# Shaping a minibinder against ribosomal protein uS5

The target was uS5, a protein of the small ribosomal subunit of Micrococcus luteus.

Target sequence: MAPRTTRKDQFLERVVGINRVSKVGRRFSFTALVVVGDGDGTVGVGYGKAKEVPAAIQKAVEEAKKSFFRVPRVGSTIPHLVQGEDAAGVVLLRPASPGTAVIAGGPVRAVLECAGIHDVLSKSMGSVNAINIVRGTVEGLKKLKSPQAVAARRGKALDEIAPHAMLRTMENDRAQKSAKAGA

Starting minibinder, 75 residues: DEKNIETKRYSMPAGDATLEIVFNKINGKVDTKNYKVFLKYDDSDEVKELGPKEFEDWILEHQEKELKKYREYLQ

The two are predicted to dock like this:
Amino acid sequence: MAPRTTRKDQFLERVVGINRVSKVGRRFSFTALVVVGDGDGTVGVGYGKAKEVPAAIQKAVEEAKKSFFRVPRVGSTIPHLVQGEDAAGVVLLRPASPGTAVIAGGPVRAVLECAGIHDVLSKSMGSVNAINIVRGTVEGLKKLKSPQAVAARRGKALDEIAPHAMLRTMENDRAQKSAKAGA
Amino acid sequence: DEKNIETKRYSMPAGDATLEIVFNKINGKVDTKNYKVFLKYDDSDEVKELGPKEFEDWILEHQEKELKKYREYLQ
Repeated sequence: MAPRTTRKDQFLERVVGINRVSKVGRRFSFTALVVVGDGDGTVGVGYGKAKEVPAAIQKAVEEAKKSFFRVPRVGSTIPHLVQGEDAAGVVLLRPASPGTAVIAGGPVRAVLECAGIHDVLSKSMGSVNAINIVRGTVEGLKKLKSPQAVAARRGKALDEIAPHAMLRTMENDRAQKSAKAGA
Repeated sequence: DEKNIETKRYSMPAGDATLEIVFNKINGKVDTKNYKVFLKYDDSDEVKELGPKEFEDWILEHQEKELKKYREYLQ
């Protein structure tokens, strides 16, 4: 899939879950947990509450767009192992070879796919609450450091820092992009 | 009277089912009452259309099923 353009009307948007919440009596509201991303390293998460489902979703989408952050990637995977935690939600993310696909439960998968991560192994531990799991995933993703940033911070060449397999992935990605531009 | 209508579509996985929630924004405002939901279970090719009330009831039933699974997991 080619990288998305910068047009904002072409975001990937996934509803992770909707819950009905009650007050005493028969009045109730709906909550929506939503992930929005460009499929190209930008992702955000939002949580909305309203009396009607479409309003809850829209509020969650608006919140997600205000919380965008960048996720460093190496090809279609992440650069290194990380663990994210939020409350009791603990999510482990591990880089994977091309073609592995996203091995994740639904909440984690939504975040990774909207961010444009297509090859990763994950494990959620502790809480089964989707909100904690999604926020734990976001905290993990925010800990990721690109190999270029690590090399620059240490004043070293990329091949002095990055594992050989990672360098091959980056070379293959560059070659594919050059071949498309030359065609 | 000219209206600016934008249709929004959202996919939601829910256990053994997938839903598509479809609603309009009319002149930037969400139409909260006239929306549709298309429900498909993983083991069926059938797509079922739900109105708002049917979907609200479905949410409660699904939520209760998920709570039951959680309690059994903790045992």

The site on the target combined a strand running from E13 to R20, neighboring F30, and a helix bearing V53, P54, I57, Q58 and V61, preceded by E52. Target G106, R109 and the loop around V128 completed it. All structures and rankings here came from computation, with no affinity ever measured.

Each round was compared with the baseline, the best design up to that point. Substitutions always refer to the binder.

## The binder's loop and first strand

Round 1 tried D31E+L39V+K65E. Binder D31, in the loop, only grazed target P54, while L39 in the third strand and K65 in the helix had no lasting contact. The ranking was essentially unchanged. The new side chains stayed equally remote, which probably explained the tolerance, although binder K33 traded its salt bridge with target E52 for simple packing.

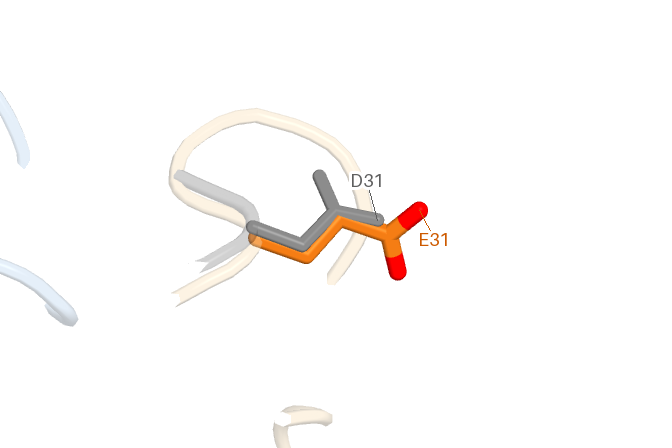
Binder substitution D31E, with the old side chain gray and the new one orange; target residues, blue in close-ups, are too distant to appear here. Each close-up shows one of several predicted models, with close polar atoms joined by dashes; a bond that most other predictions lack is treated as absent in the text.

Round 2 made T32S, where the loop threonine rested against target E52. The calculation had no real preference. Serine still reached E52, suggesting that threonine's methyl group was dispensable, and binder K33 again lost its salt bridge.

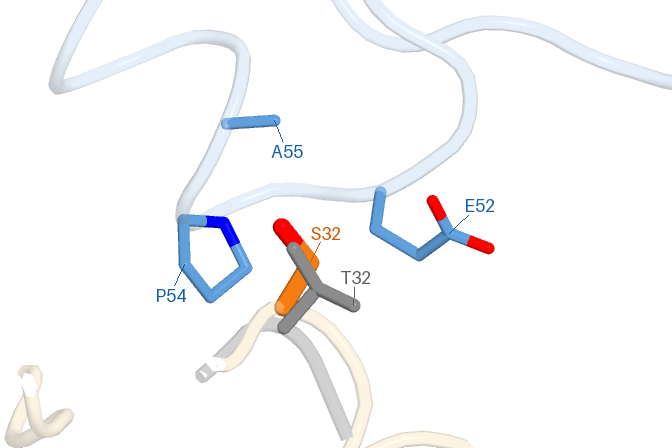
Binder T32S with target E52, P54 and A55.

In round 3, P13E replaced a first-strand proline that brushed target V15 and V16. The predicted effect was slightly positive, and P13E entered the baseline. Glutamate kept those faint contacts and also approached target G106 and R109. Attraction to the arginine may have helped, as may the removal of proline, which lacks a backbone NH and often fits strands poorly.

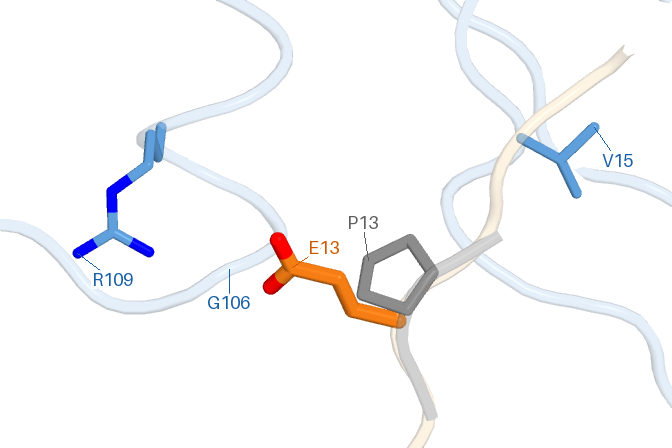
Binder P13E with target V15, G106 and R109.

Round 4 combined S11F+T32G+L39V. Binder S11 shared a backbone hydrogen bond with target V15, T32 lay against target E52 and A55, and L39 had no stable partner. The variant ranked level with the baseline. Phenylalanine preserved the hydrogen bond, plausibly because it involved only main-chain atoms, while glycine merely skimmed target E52 and P54.

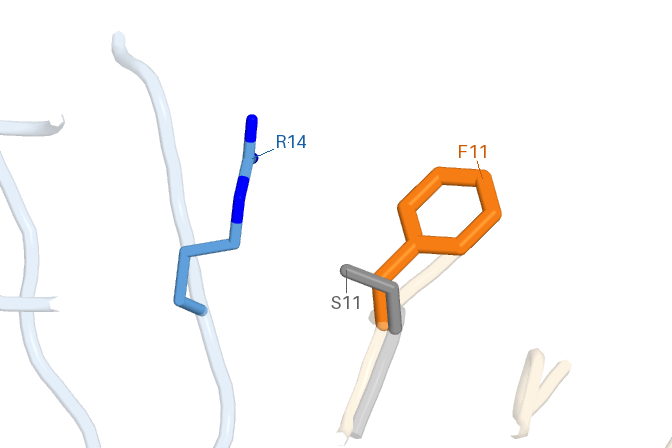
Binder S11F with target R14.

Round 5 reversed a first-strand charge with E6R; the glutamate had sat near the likewise negative target D9. The predicted effect was negligible. Arginine found no consistent partner, so this peripheral repulsion had probably cost little.

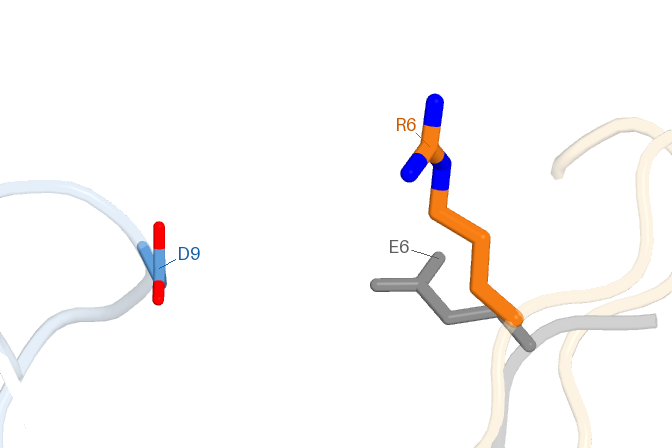
Binder E6R with target D9.

Round 6 introduced K8N+Y35M. Binder K8 lightly touched target E13, and Y35 in the loop leaned on target P54. The pair was disfavored by the calculation. Asparagine remained marginal and methionine reached target V53 and P54, but binder K33 lost its salt bridge, F55 left target I18, and Y70 left target V128. These wider losses may have mattered, though neither substitution could be blamed alone.

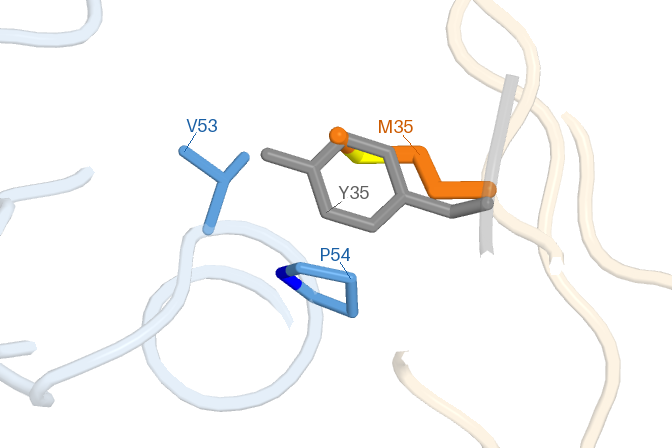
Binder Y35M with target V53 and P54.

## The binder's strands against the target's strand and helix

Round 7 brought Y10E+T32G+H62F. Binder Y10 hydrogen-bonded to target E13 and covered V15, I57 and V61; binder T32 met target E52 and A55, and helical H62 had no regular contact. This design ranked better, and all three substitutions were carried forward. Binder E10 lay against target I57 and E13, despite sharing the latter's charge, G32 hardly reached the target, and F62 stayed out of contact. The contacts did not explain the gain.

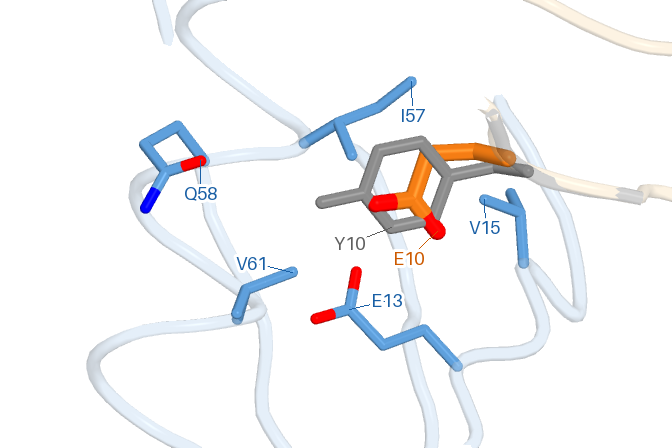
Binder Y10E with target E13, V15, I57, Q58 and V61.

Round 8 tested M12H+F23V+Y70L. Binder M12 lay across target V15, G17 and I18, second-strand F23 against target P54 and I57, and helical Y70 against target V128. The combination was predicted to destabilize the complex greatly. The binder shifted: H12 hydrogen-bonded to target E13, V23 lost touch with the target, and L70 met target P107, V128 and I133. Making one hydrophobic anchor polar while shrinking another probably undermined the original fit, though the individual effects were not separated.

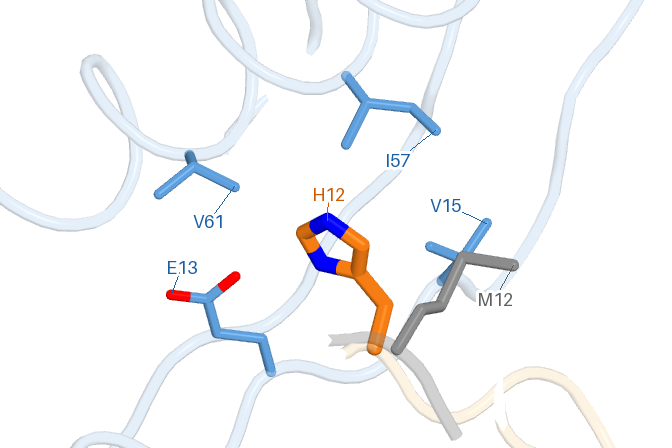
Binder M12H, with the old binder overlaid on the new pose, beside target E13, V15, I57 and V61.

## The binder's helix and neighboring loop

Round 9 shortened a helix residue with I59V. The isoleucine had contacted target I18, N19 and F30. The result was comparable to the baseline. Valine gave up F30 but retained the others, apparently enough for a similar branched, nonpolar side chain to serve.

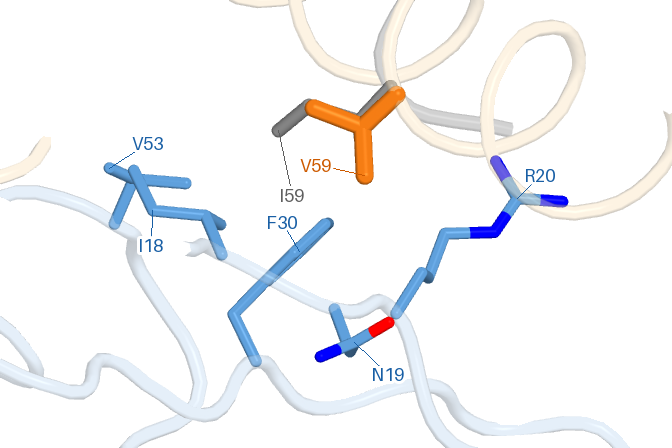
Binder I59V with target I18, N19, R20, F30 and V53.

Round 10 made D31E alone, at the loop position that grazed target P54. It was neither favored nor disfavored. Glutamate kept the same charge and the same glancing contact, consistent with round 1.

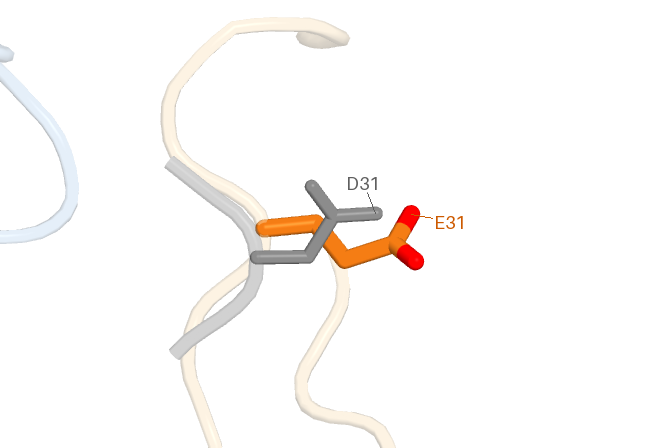
Binder D31E, with no target residue near enough to draw.

Round 11 exchanged a helix aromatic through F55M. The ring had nestled against target I18 and V53. Methionine was inferior by the score. It held only V53, while binder I59 lost target N19 and F30, and binder L60 lost target R20. The broad, rigid ring likely seated this stretch of helix in a way that a flexible chain could not.

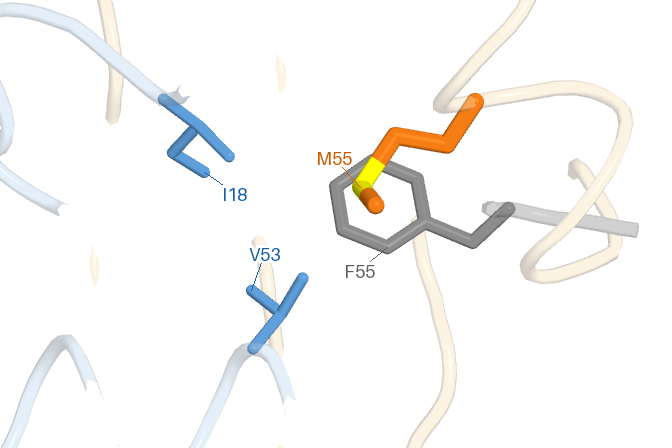
Binder F55M with target I18 and V53.

## Around target E13, V15 and Q58

Round 12 paired K8E+S11K. In this baseline, binder K8 formed a salt bridge with target E13, and S11 made its backbone bond to target V15. The predicted effect was negative. Both interactions vanished as the binder moved, leaving E8 without a partner and K11 just reaching target E13. Turning an attractive charge into a repulsive one was a plausible cause, but K8E was not tested alone.

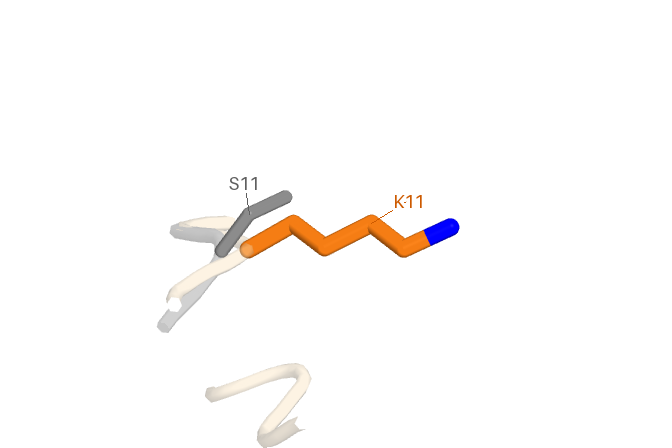
Binder S11K, with the old binder overlaid on the new pose and no target residue near enough to draw.

Round 13 restored the starting tyrosine with E10Y, replacing a glutamate that lay against target E13 and I57. The ranking hardly moved, so E10 stayed. Tyrosine recovered its hydrogen bond to target E13 and its reach to V15 and V61, while binder K8 lost its salt bridge. These effects may have canceled, and the tie suggested that Y10E alone did not account for round 7.

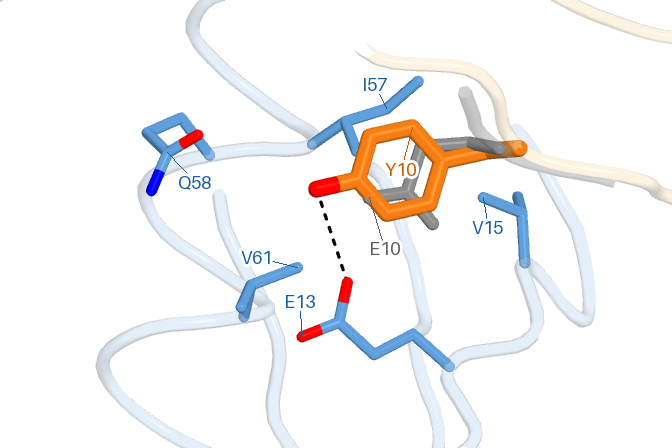
Binder E10Y with target E13, V15, I57, Q58 and V61.

Round 14 applied M12Q+F23I to the methionine spanning target V15, G17 and I18 and the ring covering target P54 and I57. The variant ranked worse. Of those partners, glutamine kept only V15 and isoleucine only P54; binder K25 also parted from target Q58. New polar contacts elsewhere, to target R14 and Q58, apparently could not replace the lost packing. As in round 8, the two positions changed together.

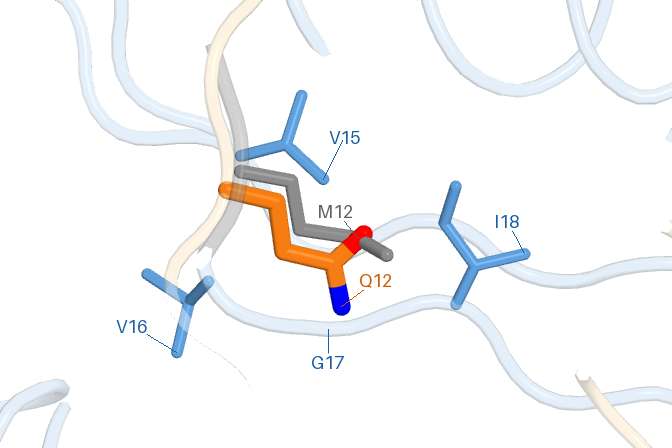
Binder M12Q with target V15, V16, G17 and I18.

Round 15 made K25Q in the second strand, where lysine lay along target Q58. The calculation strongly disfavored it. Glutamine scarcely reached Q58, binder K8 lost its salt bridge and E10 its packing with target E13, and binder I59 left target I18. Lysine's long aliphatic stem may have braced the wider interface, although its charge could also have contributed.

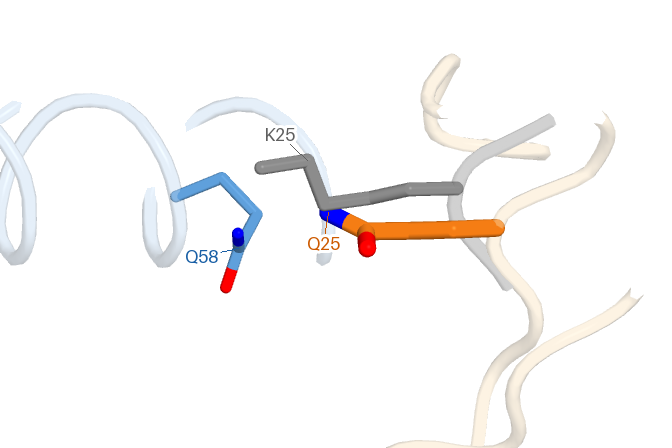
Binder K25Q with target Q58.

Round 16 tried K8L+K25Q+D31E, altering the salt bridge to target E13, the contact with target Q58 and the light touch on target P54. This design was inferior by the score. Binder L8 now met target K8, which also formed a salt bridge with binder E10, while binder Q25 and E31 made only faint contacts. The new interactions may have softened the penalty seen with K25Q alone.

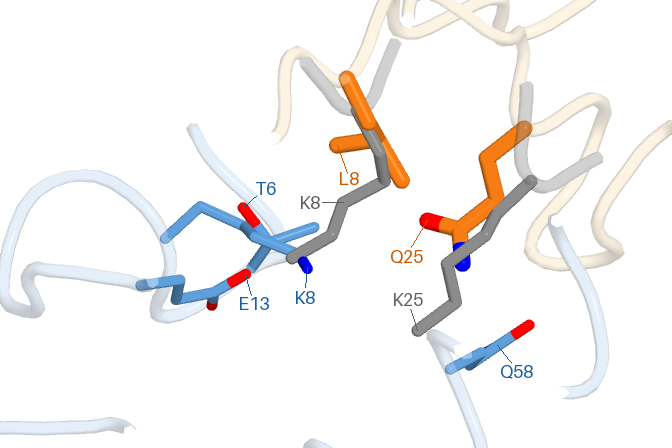
Binder K8L+K25Q with target T6, K8, E13 and Q58.

## The flanks at target R20, R14 and V128

Round 17 enlarged a helix residue with L60W, where leucine rested on target R20. The predicted effect was neutral. Tryptophan rested on the same arginine without gaining partners, suggesting room for bulk but no reward for it.

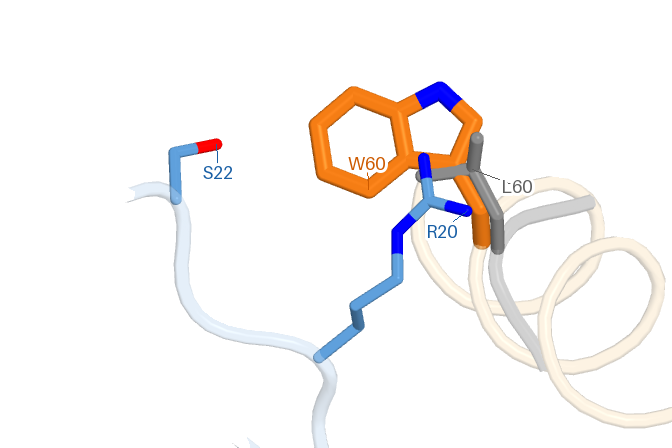
Binder L60W with target R20 and S22.

Round 18 joined S11K+Y70E, changing the serine backbone-bonded to target V15 and the tyrosine against target V128. The pair was predicted to stabilize the complex and became part of the baseline. Binder K11 kept the backbone bond and lay along target R14 despite their like charges, while E70 still contacted target V128. The methylene groups of charged side chains can provide packing, but the contacts did not reveal which substitution helped. The contrast with round 12 pointed toward K8E as the problem there.

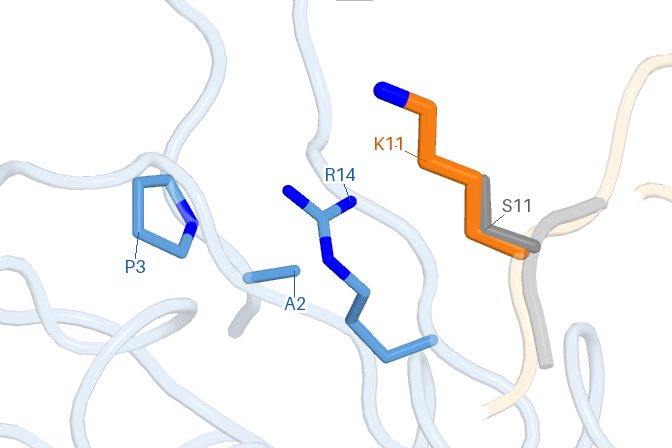
Binder S11K with target A2, P3 and R14.

Round 19 tested E6K+K11F+E64K. Binder E6 and E64 had no persistent contacts, whereas K11 engaged target R14 and V15. The variant tied with the baseline and was not kept. Both new lysines stayed clear of the target, and phenylalanine lost the R14 packing but retained the V15 bond. Position 11 again seemed to act mainly through its backbone.

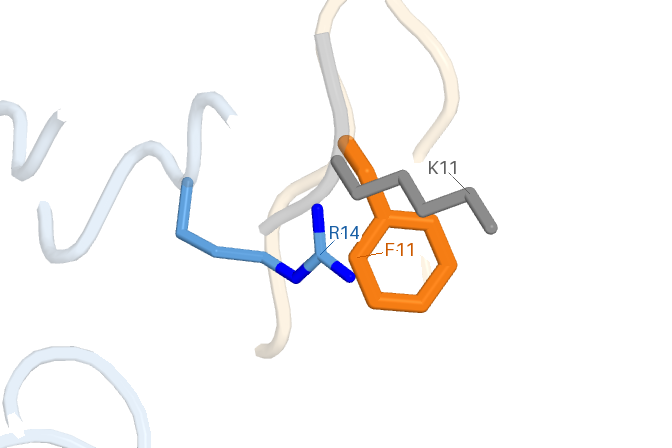
Binder K11F with target R14.

## The whole interface

The best design came from round 18 and carried Y10E+S11K+P13E+T32G+H62F+Y70E. It ranked far better than the start, and its interface was predicted with confidence. In that model, binder E13 formed a salt bridge with target R109, and binder Y73 lay against target V128 and hydrogen-bonded to the backbone of target G126.

Final sequence: DEKNIETKREKMEAGDATLEIVFNKINGKVDGKNYKVFLKYDDSDEVKELGPKEFEDWILEFQEKELKKEREYLQ

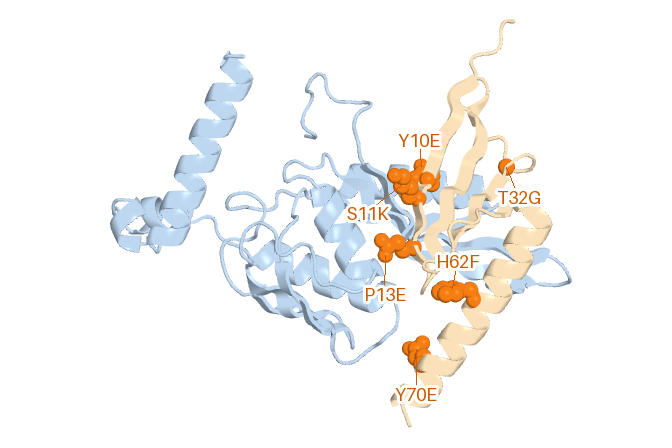
The final complex, with the target pale blue, the binder pale orange and side chains that differ from the start as orange spheres.

The predictions favored a binder that paired its first strand with target V15 and covered the adjacent hydrophobic surface. Single substitutions gave the clearest support for lysine at binder position 25, against target Q58, and phenylalanine at 55, against target I18 and V53. Glutamate at binder position 13, near target R109, was slightly preferred to proline. Combined substitutions suggested keeping a long nonpolar side chain at binder position 12, aromatic rings at 23 and 35 over target P54, and a positive charge at 8 facing target E13.

Binder positions 6, 10, 11, 31, 32, 59 and 60 tolerated alternatives, and extra contacts did not reliably improve the rank. The changes to avoid, according to the predictions, were those that made the hydrophobic anchors smaller, more flexible or more polar, replaced binder K25 with glutamine, or pulled the paired strands out of register.